# Changing a minibinder against an HTH luxR-type domain-containing protein

The binder covers a surface of helices and loops on its target, an HTH luxR-type domain-containing protein from Hyphomicrobiales. Nonpolar loop residues lie alongside an arginine and a lysine on one helix and a glutamate on another, so both packing and charge are in play.

Target sequence: MSCAEGCAMNHADRPSRIPLTRTELKCLRYVAQGWSDDEIGRSLILSRQEVESVLTNTINKLGTPNRSAAVAKADRLGLFSESLSGNPYPEATDHKKWS

Starting binder, 94 residues: PSYREIAERKIRRIEADPEQMRLIEELKKNPEVLQDYAEWYFSLLADANPELSDEEALRAFYRIMKRFFGRRLARRVIDNLIRDYGFNVEVPDD

Predicted structure:
């Protein structure tokens, strides 16, 4: 059992039980627009380290190896086409759309 | 560890981190963005503690939110999370 749980993935690599949050999507959208982590942090009231942490979590939630891949996947999934001013998942919960 | 122990450990780590405390003070001034940041912080807590059920993770987070933002804001955040993500749980005042 312990090996199977570890082999499925460590806790950092397993699929998140929470879909992309609004903060995560905002950060990824700014990366797609070419913003630096410092610029993103100034816009979102986050430190550079917090922006890096958000983006690392986002990359992992999308199941991608890096930021460029995460941006490309989000674009393919249409995640950037929705408004960021409201709930990015306006119908029921969007974890099924993501999971 | 219990959800209370996990929440108390997180509270101590936050209180010991000046950058986290700065962010909390900024969020108190800008409650309109608090929900978005709380959503992200909740997702981090839940992912770091996979042994907790959704109910336990929400209870732990509610305890953390109450400590830093008070009962009223914490309740609003938790109720919004439950509604927005469709959790079938109740988080009582505790």
């Amino acid at each position: 059992m312990s090996c199977a749980e570890g082999c499925a993935m460590n806790h950092a690599d397993r699929p998140s039980r929470i879909p992309l949050t609004r903060t995560e999507l905002k950060c990824l959208r700014y990366v797609a627009q070419g913003w630096s982590d410092d610029e993103i942090g100034r816009s979102l009231i986050l430190s550079r380290q917090e922006v890096e942490s958000v983006l690392t979590n986002t990359i992992n939630k999308l199941g991608t190896p890096n930021r460029s891949a995460a941006v490309a996947k989000a674009d393919r999934l249409g995640l950037f086409s929705e408004s960021l001013s409201g709930n990015p998942y306006p119908e029921a919960t969007d974890h099924k759309k993501w999971s | 560890p219990s959800y209370r122990e996990i929440a108390e450990r997180k509270i101590r780590r936050i209180e010991a981190d000046p950058e986290q405390m700065r962010l909390i003070e900024e969020l108190k001034k800008n409650p309109e963005v608090l929900q978005d940041y709380a959503e992200w912080y909740f997702s981090l807590l839940a992912d770091a503690n996979p042994e907790l059920s959704d109910e336990e993770a929400l209870r732990a987070f509610y305890r953390i939110m109450k400590r830093f933002f008070g009962r009223r804001l914490a309740r609003r955040v938790i109720d919004n999370l439950i509604r927005d993500y469709g959790f079938n749980v109740e988080v009582p005042d505790d």

The binder's third helix makes much of the initial contact, supported by its second helix and a few residues further along the chain. All structures here are computer models, and the binding outcomes are predicted from them, not measured.

## Candidate 1: W to H at position 40, Y to E at position 41

Replacing these two aromatics in the third helix ranks worse than the start. Binder W40 lay against target T23, E24, S53 and V54, while Y41 only grazed target E50. The candidate cannot be placed reliably, so lost packing and repulsion from E50 are only possible explanations.

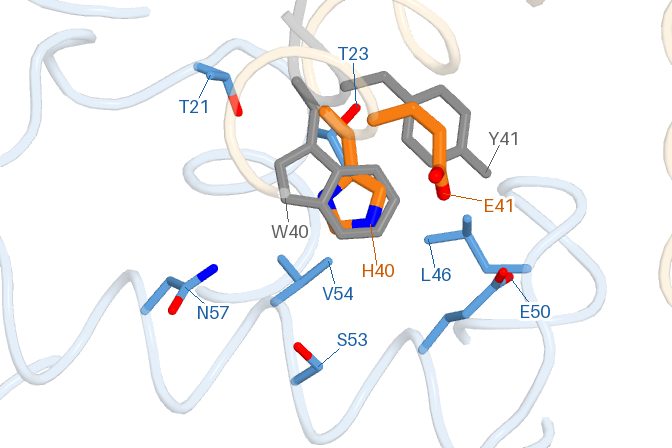
W to H at position 40 and Y to E at position 41, with old side chains gray, new ones orange and target residues, including T23, E50 and V54, blue. Each close-up shows one of several predicted models, with close polar atoms joined by dashes; the text goes by what most predictions agree on, which may be fewer bonds.

## Candidate 2: E to K at position 19, D to I at position 36

With K19 and I36 the binder ranks about the same, and the start remains the running best. The pose shifts, and K19 in the second helix rests against target S47. I36 keeps the aspartate's contacts with target R22 and T23 apart from the salt bridge to R22, and also loses the bridge to K26. Gains and losses may cancel.

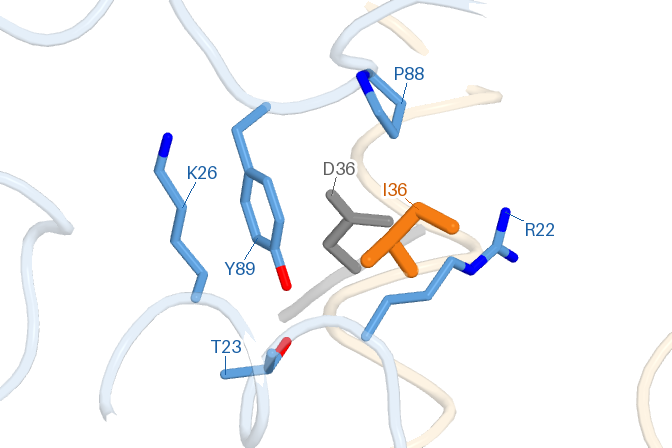
D to I at position 36, near target R22, T23 and K26.

## Candidate 3: E to I at position 26, L to F at position 44

This pair ranks worse. Binder E26 had leaned on target I45, and binder L44 on target N57. No dependable arrangement emerges for the candidate, so the contacts cannot say which change is responsible.

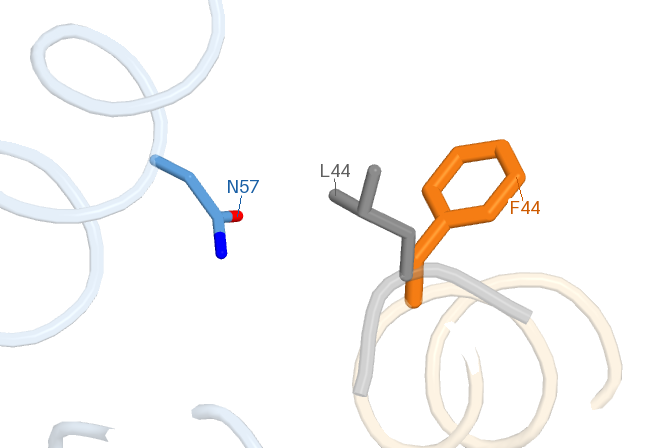
L to F at position 44, laid onto the earlier pose beside target N57.

## Candidate 4: D to G at position 36, S to V at position 53

Glycine and valine here give a worse ranking and an uncertain pose. Binder S53, in a loop, hardly reached target R17, whereas D36 formed salt bridges with target R22 and K26. Glycine has no charge and tends to loosen helices, either of which could contribute.

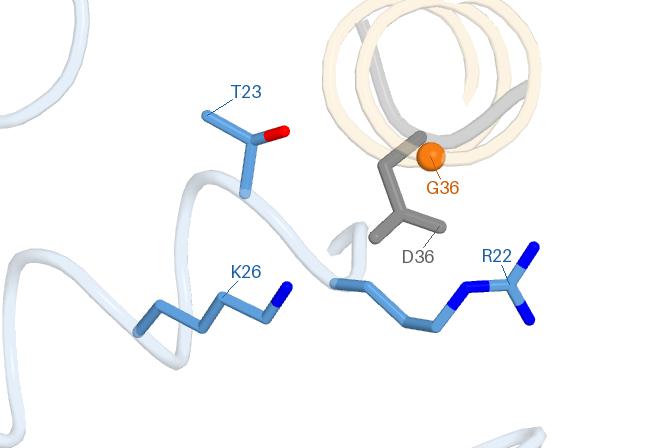
D to G at position 36, laid onto the earlier pose near target R22, T23 and K26.

## Candidate 5: E to V at position 39, L to F at position 52

The candidate with V39 and F52 ranks worse, and its position on the target is unresolved. Binder E39 had touched target T21 and hydrogen-bonded to the backbone of R22, which a valine side chain cannot do. Binder L52 had a backbone hydrogen bond with target R17, and the effect of phenylalanine there is unclear.

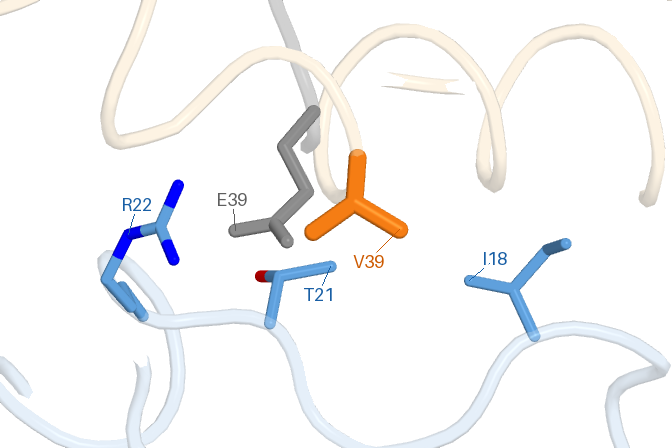
E to V at position 39, laid onto the earlier pose near target I18, T21 and R22.

## Candidate 6: D to L at position 36, Y to K at position 37

Together these neighboring changes rank better, and both enter the running best. Binder Y37 had hydrogen-bonded to the backbone of target L44. K37 bonds to that of target I45 instead, stays against target L46 and adds a salt bridge to E50. Lysine seems suited to this spot, with a long nonpolar stem and a charged tip.

Binder L36 lies against target R22 and K26 without the salt bridges. Elsewhere, binder L23 gains contact with target S47, and binder L27 and N30 with target I45, while E39 loses its packing against target T21. Neither change can take sole credit.

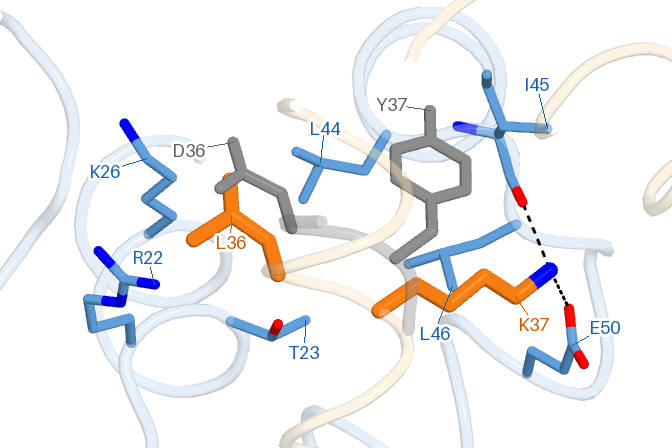
D to L at position 36 and Y to K at position 37, with target R22, K26, I45, L46 and E50.

## Candidate 7: L to K at position 27, D to Y at position 47

Against the new running best, K27 with Y47 ranks far worse and yields no trustworthy complex. Binder L27 had covered target I45, and D47 had hydrogen-bonded to target S16. A charge beside isoleucine or a bulky ring in place of a small polar group could each be costly.

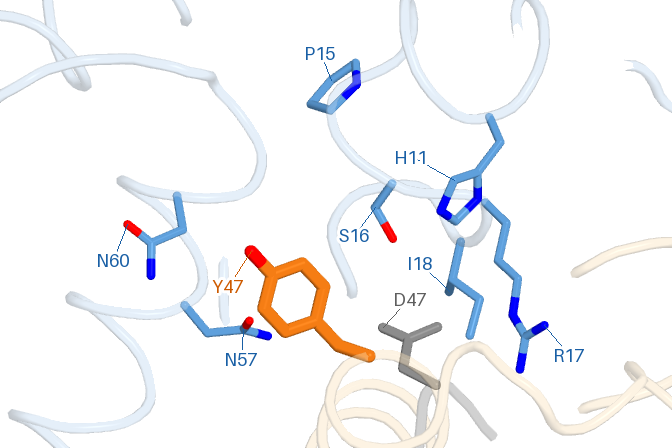
D to Y at position 47, with target S16, R17, I18 and N57.

## Candidate 8: K to Y at position 37, W to H at position 40

Restoring Y37 while introducing H40 ranks far worse, with no settled pose. Tyrosine cannot reproduce the lysine's salt bridge to target E50. Histidine is smaller and more polar than binder W40, which spanned target T23, E24, L46, E50, S53 and V54, so it probably fills that site poorly.

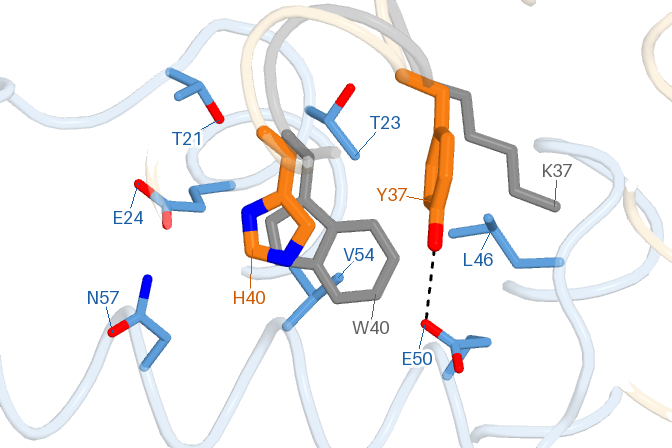
K to Y at position 37 and W to H at position 40, with target T23, E24, L46, E50 and V54.

## Candidate 9: D to N at position 54, R to H at position 76

A worse ranking follows these changes. In the fourth helix, the salt bridge from binder D54 to target R17 becomes a hydrogen bond from N54. Binder A46 also stops packing against R17, although K37 and E39 gain contacts around target T21 to T23. The lost charge pairing is a plausible cause, but position 76, without steady target contact in either form, could matter to the fold.

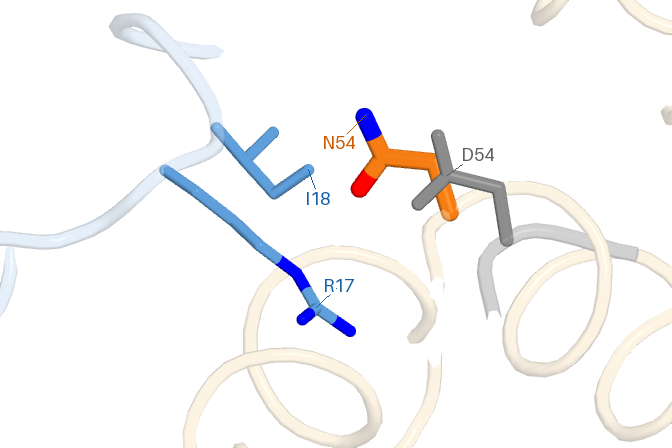
D to N at position 54, beside target R17 and I18.

## Candidate 10: Q to H at position 20, W to M at position 40

H20 with M40 ranks far worse, and the model cannot seat the binder with confidence. Binder Q20 had hydrogen-bonded to target E50. Methionine is nonpolar but lacks tryptophan's broad, rigid face, which suggests that shape matters at position 40, though the other change may share the blame.

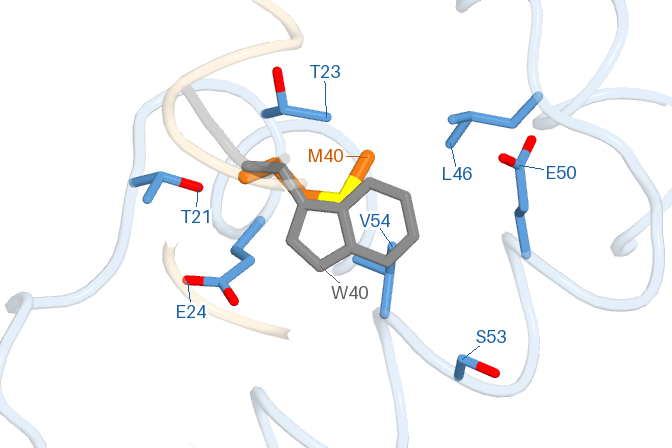
W to M at position 40, among target T23, E24, E50, S53 and V54.

## Candidate 11: L to D at position 36, A to L at position 46

Bringing back D36 and adding L46 ranks far better, so this becomes the running best, with K37 retained. Aspartate recovers its salt bridges to target R22 and K26. Binder A46 had contacted target R17, whereas the longer leucine rests on nonpolar I18.

Binder E39 regains contact with target T21 and the backbone of R22. Meanwhile, binder F42 and F87 leave target I18, and Y41 loses a hydrogen bond to target E50. Charge pairing and leucine packing may both help, but their shares cannot be separated.

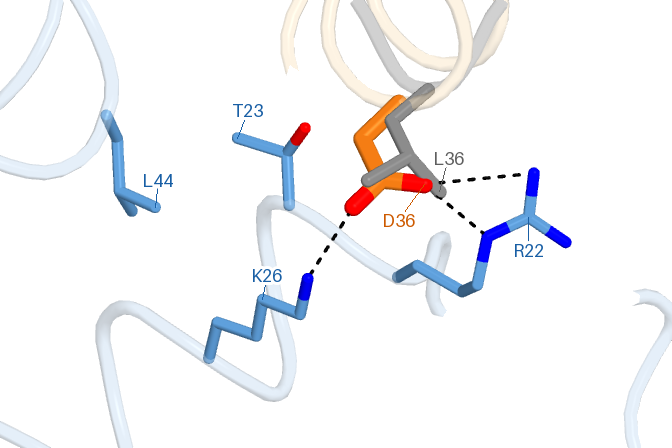
L to D at position 36, with target R22, T23 and K26.

## Candidate 12: K to R at position 37, L to V at position 46

These two conservative changes rank worse. Binder R37 makes the same contacts as lysine, but V46 has no steady hold on target I18. The pose shifts, and target E50 loses contact with binder W40 while gaining a hydrogen bond from Y41. Valine's shorter reach is a likely factor, though arginine may also disturb the fit.

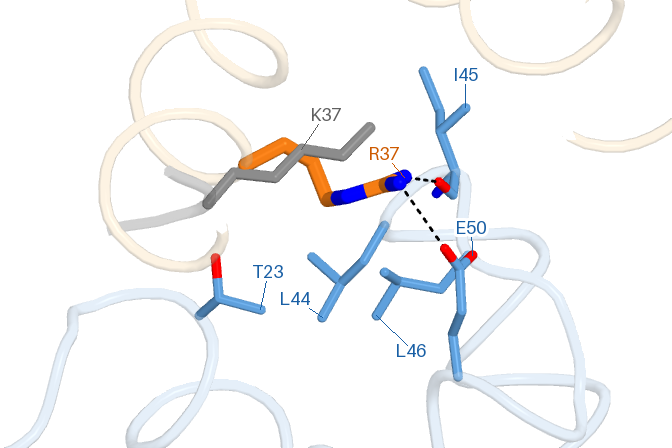
K to R at position 37, with target I45, L46 and E50.

## Candidate 13: K to N at position 37, F to W at position 87

The ranking is essentially unchanged with N37 and W87, and neither is kept. Asparagine hydrogen-bonds to the backbone of target L44 and I45, but gives up lysine's contacts with target L46 and E50. W87 merely brushes target I18. New contacts from binder Y41 to target E50 and binder L23 to target L46 may compensate, so the salt bridge appears replaceable.

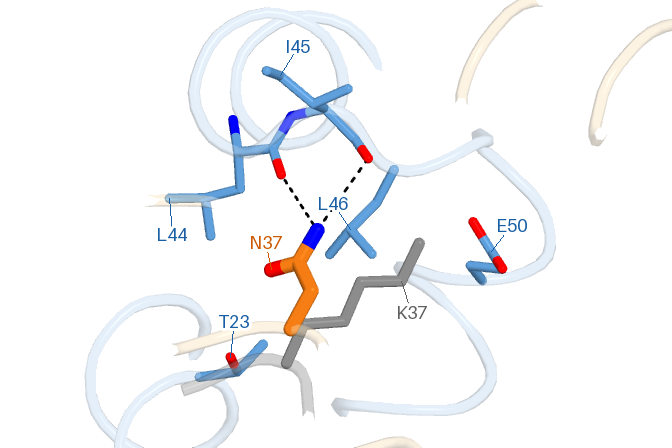
K to N at position 37, with target L44, I45, L46 and E50.

## Candidate 14: Q to M at position 20, L to R at position 23

Placing M20 and R23 in the second helix ranks far worse. Methionine loses glutamine's hydrogen bond to target E50, and binder V33 loses contact with target L44. Yet R23 keeps leucine's contacts with target I45 and S47 and adds a salt bridge to E50, which also gains a hydrogen bond from binder Y41. The contacts do not readily explain so large a drop.

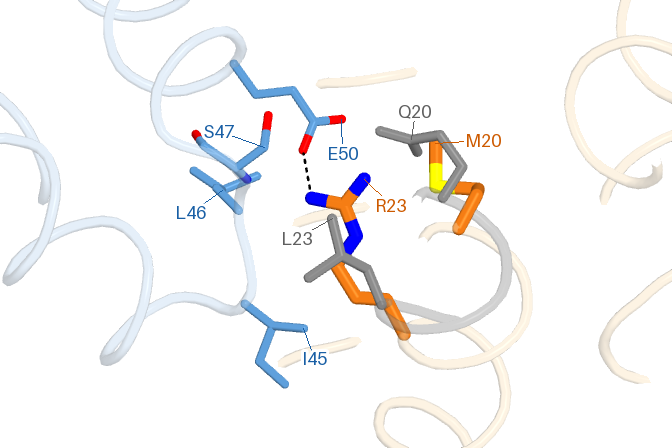
Q to M at position 20 and L to R at position 23, with target I45, S47 and E50.

## Candidate 15: A to F at position 7, N to H at position 80

F7 with H80 ranks about level with the running best, which stays in place. Binder position 7 has no steady target contact before or after, and position 80 trades a glancing touch on target K97 for one on R22. The pose shifts and binder Y85 leaves target P19, but both changed sites seem peripheral.

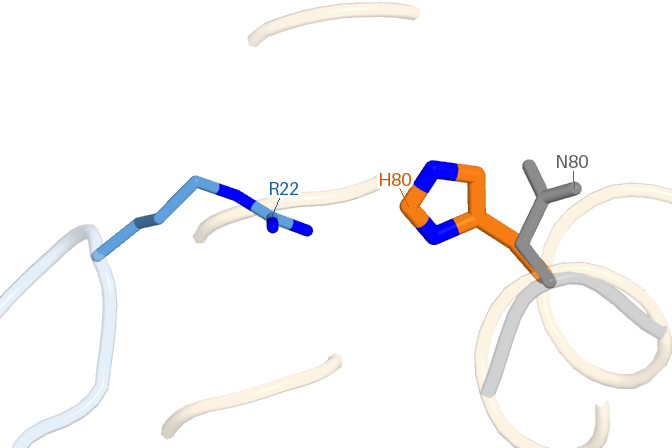
N to H at position 80 near target R22, with the old binder laid onto the new pose.

## Candidate 16: L to E at position 23, S to Y at position 43

This combination ranks far worse, leaving the binder's placement in doubt. Binder L23 had sat against target I45 and S47, and binder S43 against target I18. Glutamate may be unwelcome near nonpolar I45 and acidic E50, while tyrosine may be too large for the space serine occupied.

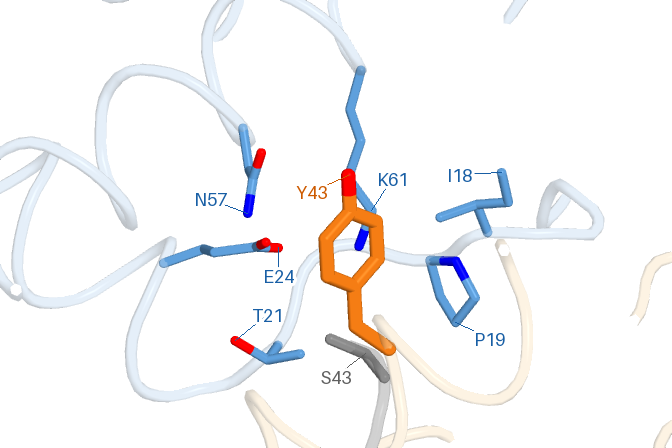
S to Y at position 43, with target I18, P19, T21, E24 and N57.

## The overall best and what the target wants

Candidate 11 is the overall best and ranks far better than the start, with a confidently predicted interface. Its net changes are Y to K at position 37 and A to L at position 46.

Final sequence: PSYREIAERKIRRIEADPEQMRLIEELKKNPEVLQDKAEWYFSLLLDANPELSDEEALRAFYRIMKRFFGRRLARRVIDNLIRDYGFNVEVPDD

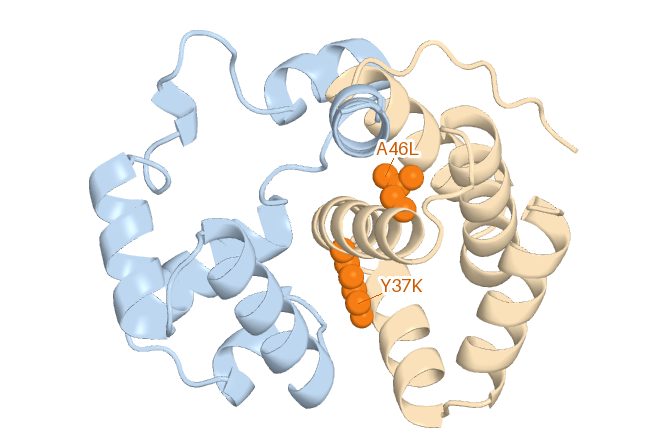
The final complex, with the target pale blue, the binder pale orange and side chains that differ from the start as orange spheres.

The predictions favor a third helix with a broad aromatic, W40, lying across target T23, E24, E50, S53 and V54. Around it they favor acidic D36 facing target R22 and K26, and E39 reaching T21 and R22, although nonpolar residues are tolerated at position 36. Binder position 37 suits a hydrogen-bond donor to the backbone of target I45, with lysine also pairing with E50. Target I18 is met by a small residue at binder position 43, leucine at 46 and the ring of Y85. In the second helix, the favored pattern is polar Q20 toward target E50, with nonpolar L23 and L27 over target I45.

Because the changes come in pairs, these single-position preferences are inferences. The predictions argue against shrinking binder W40 or L46, charging positions 23 or 27, placing bulky rings at 43, 44 or 47, putting glycine at 36, and giving up Q20, E39 or D54. An added salt bridge alone is no assurance of better predicted binding.